Redesigning a minibinder for a DUF285 domain-containing protein

The surface this binder covers has two parts: exposed strand edges with hydrophobic side chains beside them, and a neighbouring helical face that mixes aromatic and charged residues. The target is a DUF285 domain-containing protein from environmental samples, and the sequence may be just one domain of it.

Target sequence: MLGIDLYDMFHIVNDTTTLKPTTKKNTMYSFDVYQGLYYQCSKNIYIGTFDIPYKDLWTIQFKVNSDQCSVYLDDTLVSTFSLANLTQHKLQYEEDKYADQQWFLWREAKQEYESYIMEHKSTLYDPQIKYSIDQLVPDYPTYNKLMEKFERAEQLCYIEDITIDEYKLALKEIDAFVSPIIRNIVVKHT

Starting binder sequence: MIKFAVQLKLDLNGNYYILISPSDDDDDDDDDDDDEDFKRELSKASMKAMRKFRKLREREEAER

A model of the two together, with the target as the first chain:
């Protein structure tokens, strides 16, 4: 699977900066464009949407001046959006700045937890890993209990009121249970 | 169809940066394991880009 070039997600504008999303999927991409100071995107100002048809390789360029954001696809102008006046947005952001920083820290803790759970579940669904656990750990209830633990841990991702500290504690608890088992499953077959 | 958000993020000097993230509003019906891996990789890269921007903003604020 190849997709958008993930190293192109942070760029400097006001130059001919090029985004090179690549994909081998035959799908269309839609981009909602926002302007503002918040980490939380829904608190920023929506200024427009543009769509990109399927292409094996394309380049997106953004040009921003005081009044407009212009979008180019392979050097062809495809969209222009009027920039909003940011006077009130800046004043509101100064009131919300601490909460926005806490939102970012919360999002970061949540993403770290989710990534841990999903990467290890994906590993545990590998039949070779299941076989290794069945051979090195004393019986099949141990594998089933491991999977039950991950399924319960995953349910935490759907609860909205989980705090930063709760995510960090849950991560430490699942890791303390799982890491000794995974470390001892170094199976080499040739 | 895959949906993204593009954020024109303002720094303390008035310059814009571009941050791209996958949109949570994507309602496409996907059961393919490759799509879950793709979405997970996008989320990790998007968070990495956000961390870069936060560090830039923190550095600029410390210089005031």

The 64-residue binder pairs its two strands with the target's strands, and an acidic loop leads into a long helix that lies across the target. All structures and binding verdicts here come from computation, not experiment. Each step makes several binder edits together on the current lead, initially the starting design, so explanations are inferences.

Step 1. Is the variant with Y16F, R40A, M50S and R51E likely to gain or lose affinity?

Result: It is likely to lose a great deal, and is set aside. On the second strand, Phe16 gives up tyrosine's hydrogen bonds to target Gln35 and Val13. In the helix, Ala40 no longer reaches target Met118, and Ser50 is too small to replace methionine against target Tyr39 and Phe104. Reversing the charge at 51 removes a salt bridge to target Glu108. The pose shifts, probably because both strand and helix lose support.

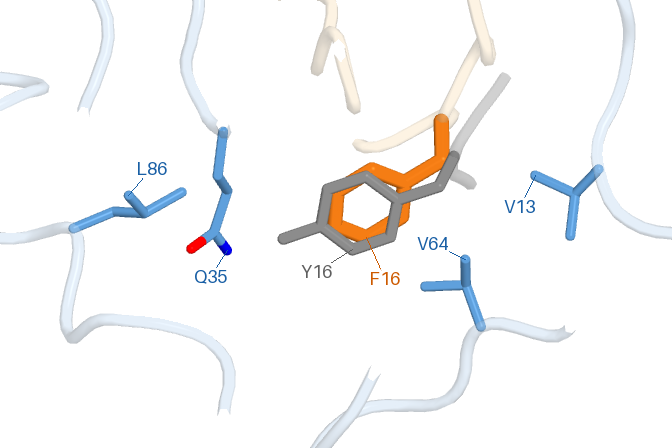
Y16F with target Val13, Gln35, Val64 and Leu86; in close-ups the old side chain is gray, the new one orange and the target blue. These views use one predicted model apiece and draw its polar contacts as dashes; only those that persist from model to model count as bonds in the text.

Step 2. Do V6A, Y16F, Y17S and D37E weaken or strengthen predicted binding?

Result: They weaken it sharply in the model, so the lead stands. Ala6 keeps the first strand's backbone pairing but loses target Phe31. Phe16 again lacks the bonds to target Gln35 and Val13, though it rests on Val64 and Leu83. Ser17 abandons the packing that tyrosine made on target Phe10 and Ile12. Position 37 has no lasting contact either way, so thinner packing along the strands is a plausible cause.

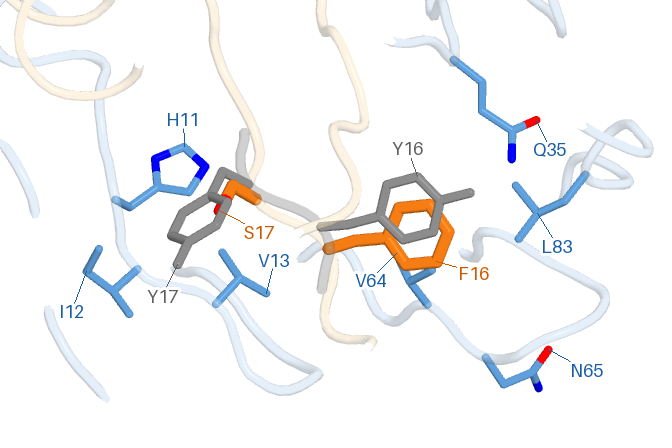
Y16F and Y17S with target residues including Ile12, Val13, Gln35 and Val64.

Step 3. Is the variant with L8F, Y17L, L42I and E61D expected to bind worse than the current lead?

Result: Yes, it is predicted to be worse, and is dropped. Phe8 keeps leucine's place against target Val33, Val64 and Cys69 and adds Phe62. Leu17 and Ile42 also retain their partners. The shorter Asp61, however, loses the salt bridge to target Lys97, and binder Asp25 approaches the like-charged target Asp32. These charges may matter, or the ring at 8 may fit poorly.

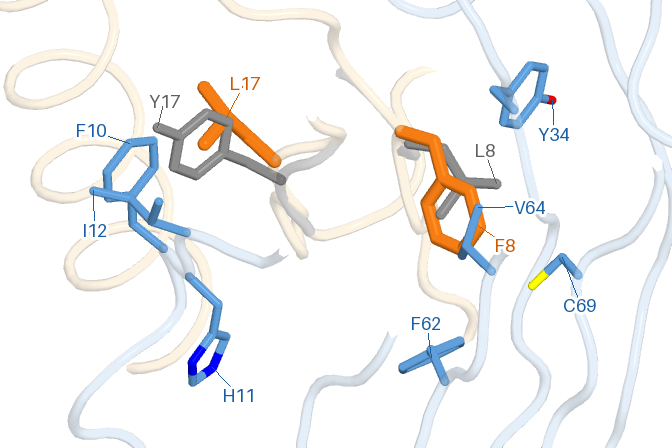
L8F and Y17L with target residues including Phe10, Ile12, Phe62, Val64 and Cys69.

Step 4. Are I18L, L19V, A45S and M50R neutral as far as predicted binding goes?

Result: No, they are computed to be very detrimental and are discarded. Leu18 holds target Phe62 but loses Val13 and the backbone bond to His11, while Val19 leaves target Phe10. In the helix, polar Ser45 loses alanine's contact with target Leu6 and Met9, and charged Arg50 comes away from target Tyr39 and Phe104. The pose shifts, consistent with these greasy patches needing nonpolar partners.

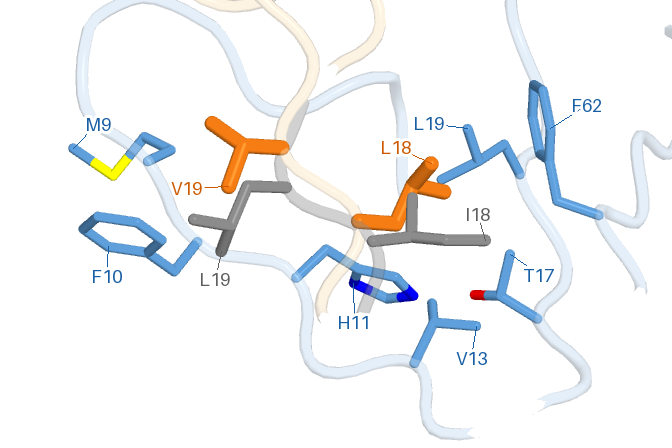
I18L and L19V with target residues including Phe10, His11, Val13 and Phe62.

Step 5. Do L8K, F38I, E41M and M50I bring a predicted gain in affinity?

Result: No, predicted affinity falls steeply and the lead is unchanged. The variant cannot be placed on the target with confidence, so its contacts are unknown. In the earlier pose, Lys8 would put a charge among target Val33, Val64 and Cys69, and branched Ile50 would replace a flexible methionine on target Tyr39 and Phe104. Both are likelier culprits than positions 38 and 41, which only grazed the target.

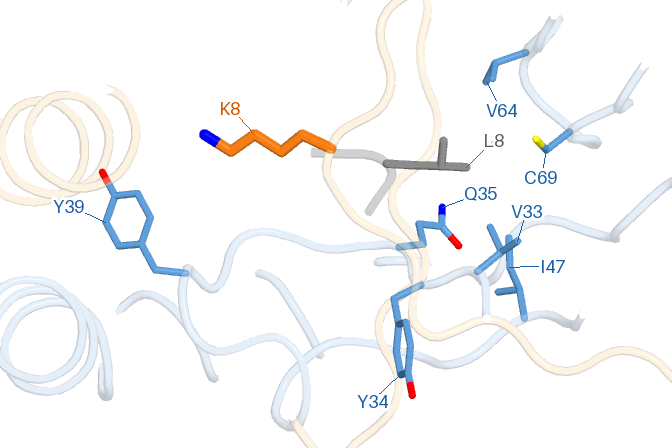
L8K, laid onto the earlier design's pose, with target residues including Val33, Val64 and Cys69.

Step 6. Do L10Q, Y16Q, L42V and R54F reduce predicted binding?

Result: No, modelled binding holds, and the lead stays. Gln10 loses the backbone bond to target Gly36, and Val42 leaves target Leu6. Gln16 keeps its backbone bond to target Val13 but not the bond to Gln35, which therefore seems dispensable here. In the helix, Phe54 trades arginine's salt bridge with target Glu108 for wider packing on Tyr39, Gln101, Phe104 and Leu105, perhaps offsetting the losses.

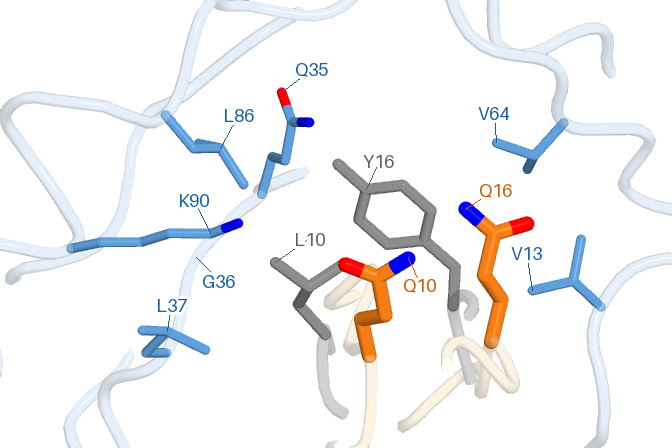
Y16Q and L10Q with target residues including Val13, Gln35, Gly36 and Leu37.

Step 7. Is a design carrying F4I, L8G, K9Y and A49P likely to gain or lose affinity?

Result: A large loss is likely, and it is not kept. Ile4 retains target Phe31 but loses Tyr29, while Tyr9 adds packing on target Leu37. Gly8 preserves the backbone pairing yet has no side chain to fill the hydrophobic pocket. Pro49 loses target Phe10 and may distort the helix, since proline cannot donate a backbone hydrogen bond.

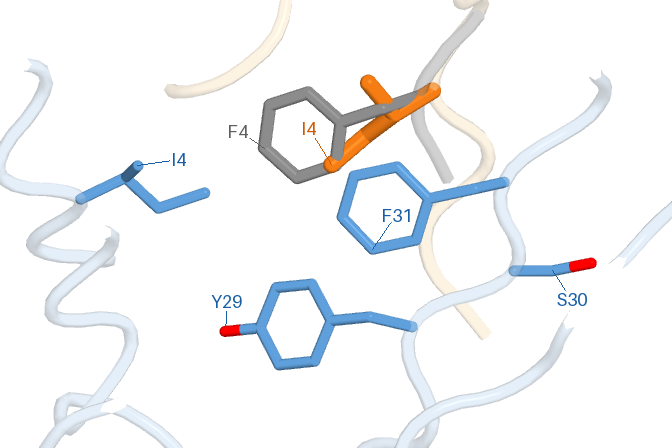
F4I with target Ile4, Tyr29, Ser30 and Phe31.

Step 8. Do F4L, Y17H, D37E and L42V weaken or strengthen modelled binding?

Result: They are predicted to strengthen it, and this variant becomes the current lead. Leu4 keeps the strand pairing and target Phe31, while binder Phe38 now covers the target Tyr29 that Phe4 used to touch. His17 still lies on target Phe10 and Ile12, Val42 still meets target Leu6, and Glu37 stays off the interface. Binder Ser43 gains a hydrogen bond to target Gln111, but binder Arg54 loses its salt bridge. These modest exchanges do not clearly explain the gain.

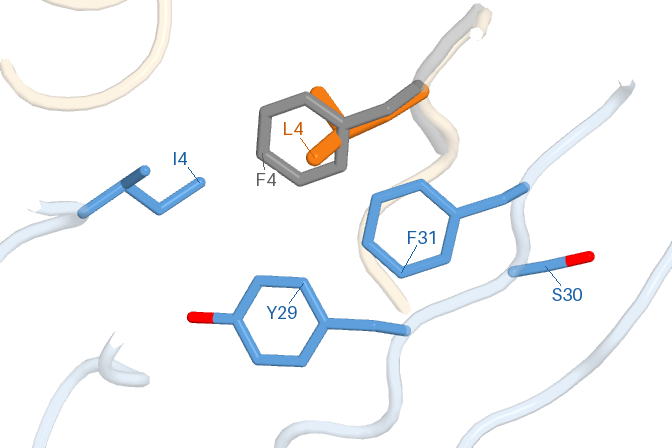
F4L with target Ile4, Tyr29, Ser30 and Phe31.

Step 9. Is the variant with K3S, Q7L, H17W and K44I predicted to bind worse than the current lead?

Result: Yes, it is computed to be worse and is set aside. Leu7 packs on target Tyr34 and Gln35 but cannot make glutamine's hydrogen bond to Asn44. Ile44 swaps a salt bridge with target Glu119 for contact with Gln111. Trp17 adds target Met9, and Ser3 changes little. Binder Lys9 and Arg57 also lose bonds to the target backbone, so the added hydrophobic contact apparently fails to repay the polar losses.

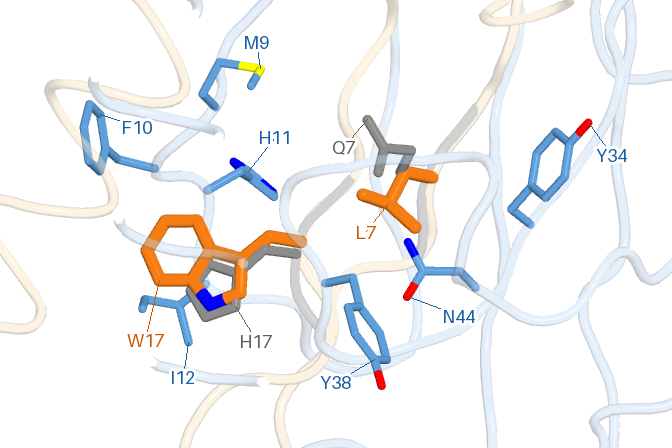
Q7L and H17W with target residues including Phe10, Ile12, Tyr34 and Asn44.

Step 10. Are K9L, I18V, R54Y and E58K neutral for predicted binding?

Result: No, they are predicted to be beneficial, and all pass into the current lead. Val18 keeps target Phe62 and adds Thr17. Tyr54 sets a ring against target Tyr39 and Phe104, a natural match for that aromatic patch. Leu9 loses lysine's bond to the backbone of target Tyr38, and Lys58 only brushes target Gln101. Nearby, binder Gln7 gains a bond to the target Tyr39 backbone while losing Asn44, and binder Arg57 settles on target Leu37. No single edit can claim the improvement.

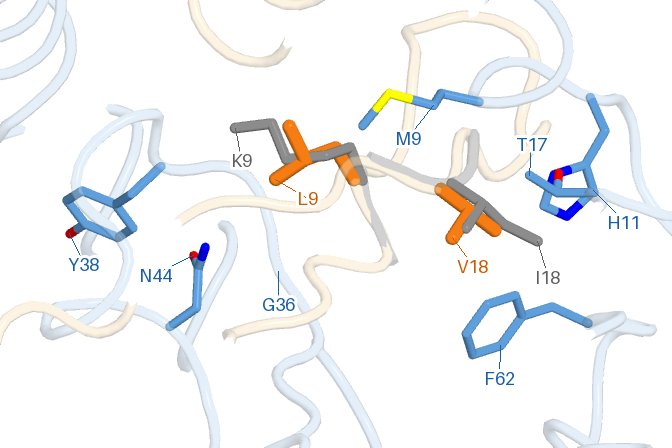
I18V and K9L with target residues including Thr17, Tyr38 and Phe62.

Step 11. Are K3R, D35Q, F38I and E61I expected to raise affinity?

Result: No, predicted affinity is about unchanged, and the lead remains. Gln35 and Ile61 of the binder give up salt bridges to target Lys25 and Lys97, and Ile38 pulls back from target Tyr29. Meanwhile Arg3 forms a bridge to target Asp32. Either the changes balance or these outlying charge pairs contribute little.

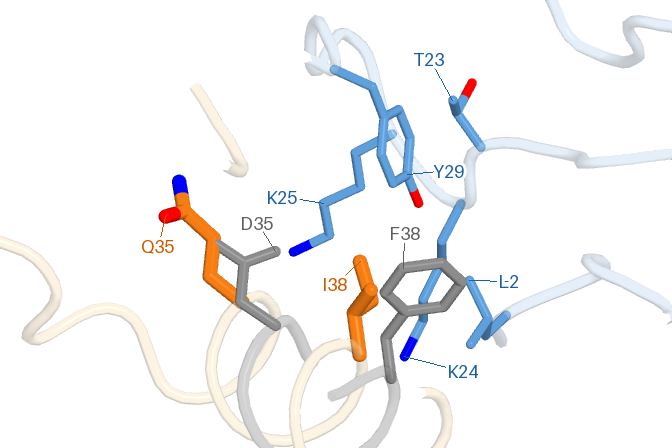
F38I and D35Q with target residues including Lys25 and Tyr29.

Step 12. Do M1P, L4A, E41R and Y54F reduce modelled binding?

Result: Yes, they are predicted to reduce it and are not kept. Pro1 loses target Ser30, and Ala4 loses target Tyr29, which leucine reaches in the current lead. Arg41 only skims target Asp5, while Phe54 keeps the aromatic packing and adds target Gln101. Reduced coverage at the start of the first strand may be responsible, along with binder Gln7 losing its bond to target Tyr39.

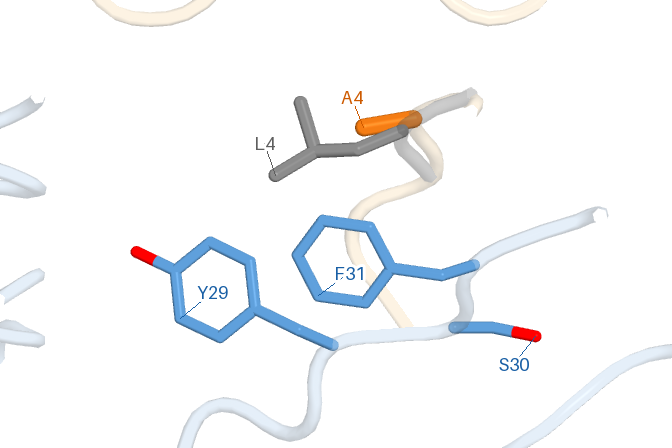
L4A with target Tyr29, Ser30 and Phe31.

Step 13. Is the variant with K3E, I20F, F38N and A49I likely to gain or lose affinity?

Result: It is likely to lose affinity, so the lead stands. On the second strand, bulkier Phe20 keeps target Phe31 but trades Leu19 for Thr17. Asn38 gives up packing on target Tyr29, although a similar loss is tolerated in step 11. Glu3 and Ile49 make no firm contact. A poorer fit at 20 is possible, but the contacts leave the cause open.

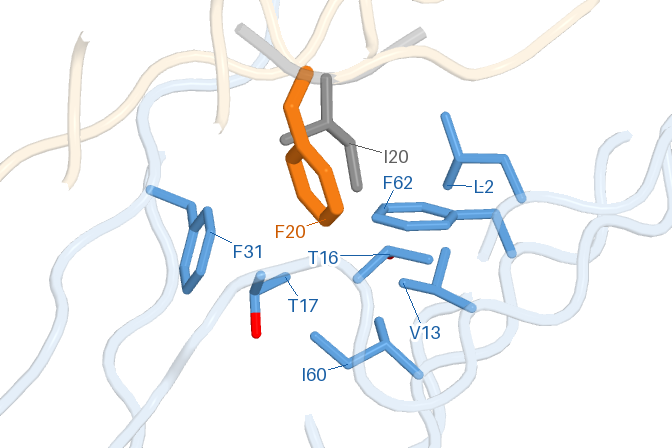
I20F with target residues including Thr17, Phe31 and Phe62.

Step 14. Do M1G, I2V, N15R and D32S weaken or strengthen predicted binding?

Result: Neither; it is steady in the model, and the lead stays. Gly1 sheds most of methionine's packing, but Val2 preserves the backbone bonds to target Met28 and Ser30 and the contacts with Thr27 and Tyr29. Arg15 gains target Ile12, while Ser32 loses a salt bridge to target Lys25. Strand pairing seems to matter more here than the terminal side chain.

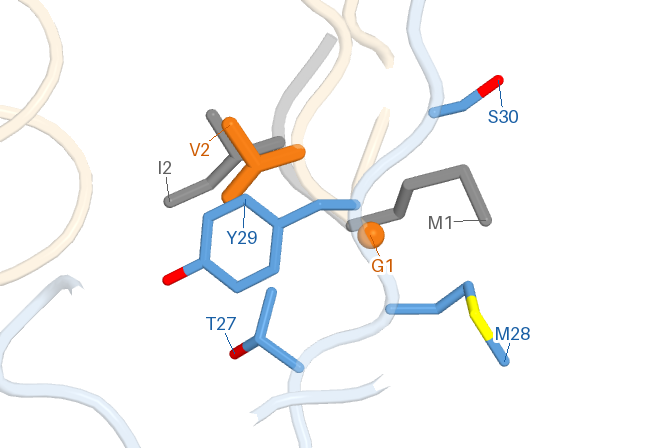
I2V and M1G with target Thr27, Met28, Tyr29 and Ser30.

Step 15. Is the variant with I2V, A5T, V18I and L19I expected to bind worse than the current lead?

Result: No, the two are comparable by prediction, and the lead is retained. Val2 keeps its pairing but loses target Thr27, and Thr5 adds target Cys41 to Tyr34. Ile18 stays on target Phe62, exchanging Thr17 for Val64. Position 19 had little contact to lose. Either branched residue appears to suit position 18, so I18V may not be what drives step 10.

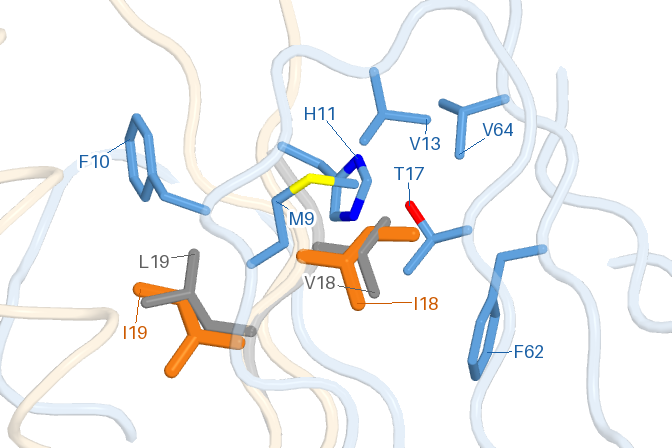
V18I and L19I with target residues including Phe10, Thr17, Phe62 and Val64.

Step 16. Are M1V, L4H, H17S and D35G neutral as far as modelled binding goes?

Result: No, they are predicted to be detrimental and are dropped. His4 keeps leucine's contacts but puts a polar ring against target Tyr29 and Phe31, which may suit them less well. Gly35 loses the bridge to target Lys25 and may loosen the helix. Val1 stays on target Met28, and Ser17 touches target Phe10. Because most contacts survive, they explain the decline only partly.

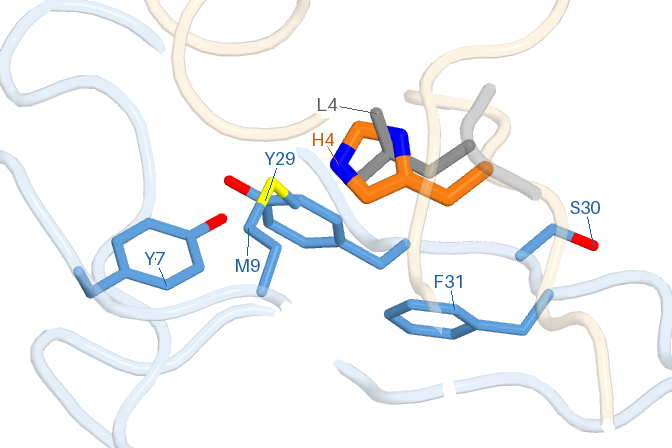
L4H with target residues including Tyr29, Ser30 and Phe31.

Step 17. Do Q7A, D35N, R51I and F53M give a predicted gain in affinity?

Result: No, computed affinity is essentially unchanged, and the lead stays. Ala7 loses glutamine's bonds to the backbone of target Tyr38 and Tyr39. Asn35 and Ile51 lose salt bridges to target Lys25 and Glu108. However, Ile51 still packs on target Phe104, and Met53 keeps target Tyr39 while adding Phe10. With the hydrophobic contacts preserved, these polar ones appear expendable.

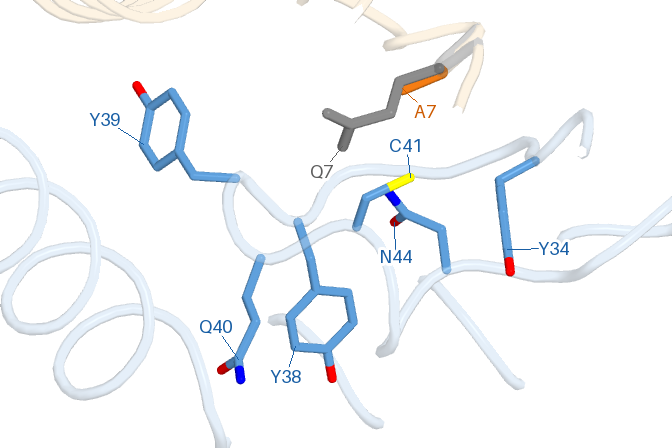
Q7A with target residues including Tyr38, Tyr39 and Cys41.

The best design overall comes from step 10. It carries F4L, K9L, Y17H, I18V, D37E, L42V, R54Y and E58K, and is predicted to bind better than the start, with a confidently modelled interface.

Final binder sequence: MIKLAVQLLLDLNGNYHVLISPSDDDDDDDDDDDDEEFKREVSKASMKAMRKFYKLRKREEAER

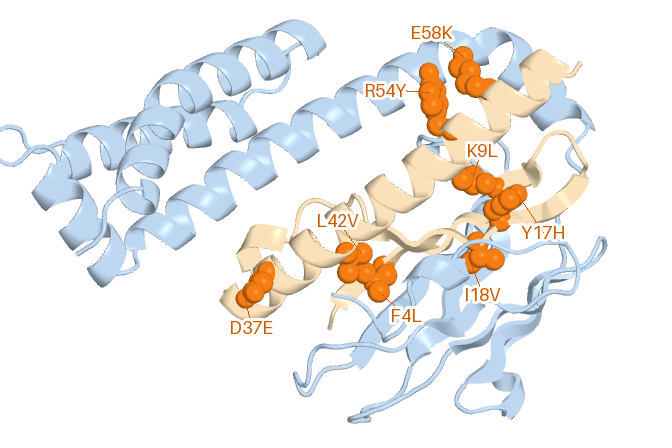
The whole final complex, with the target pale blue, the binder pale orange and side chains that differ from the start as orange spheres.

What does this target want from a binder? The predictions favor a first strand that pairs, through binder positions 2, 4, 6, 8 and 10, with the target backbone from Met28 to Gly36. Its inward side chains are best kept aliphatic: leucine at 4 against target Tyr29 and Phe31, valine at 6, and leucine at 8 against target Val33 and Cys69. On the second strand, they favor tyrosine or glutamine at 16, valine or isoleucine at 18 against target Phe62, and isoleucine at 20. The helix does best covering target Tyr39 and Phe104 with methionine at 50 and an aromatic residue at 54.

Outlying salt bridges and the side chain at position 1 look more forgiving. The predictions argue against a charged, bulky or missing side chain at 8, alanine or histidine at 4, phenylalanine at 16, replacing binder Met50, and proline within the helix. Each of these is seen only alongside other edits, so the warnings remain inferences.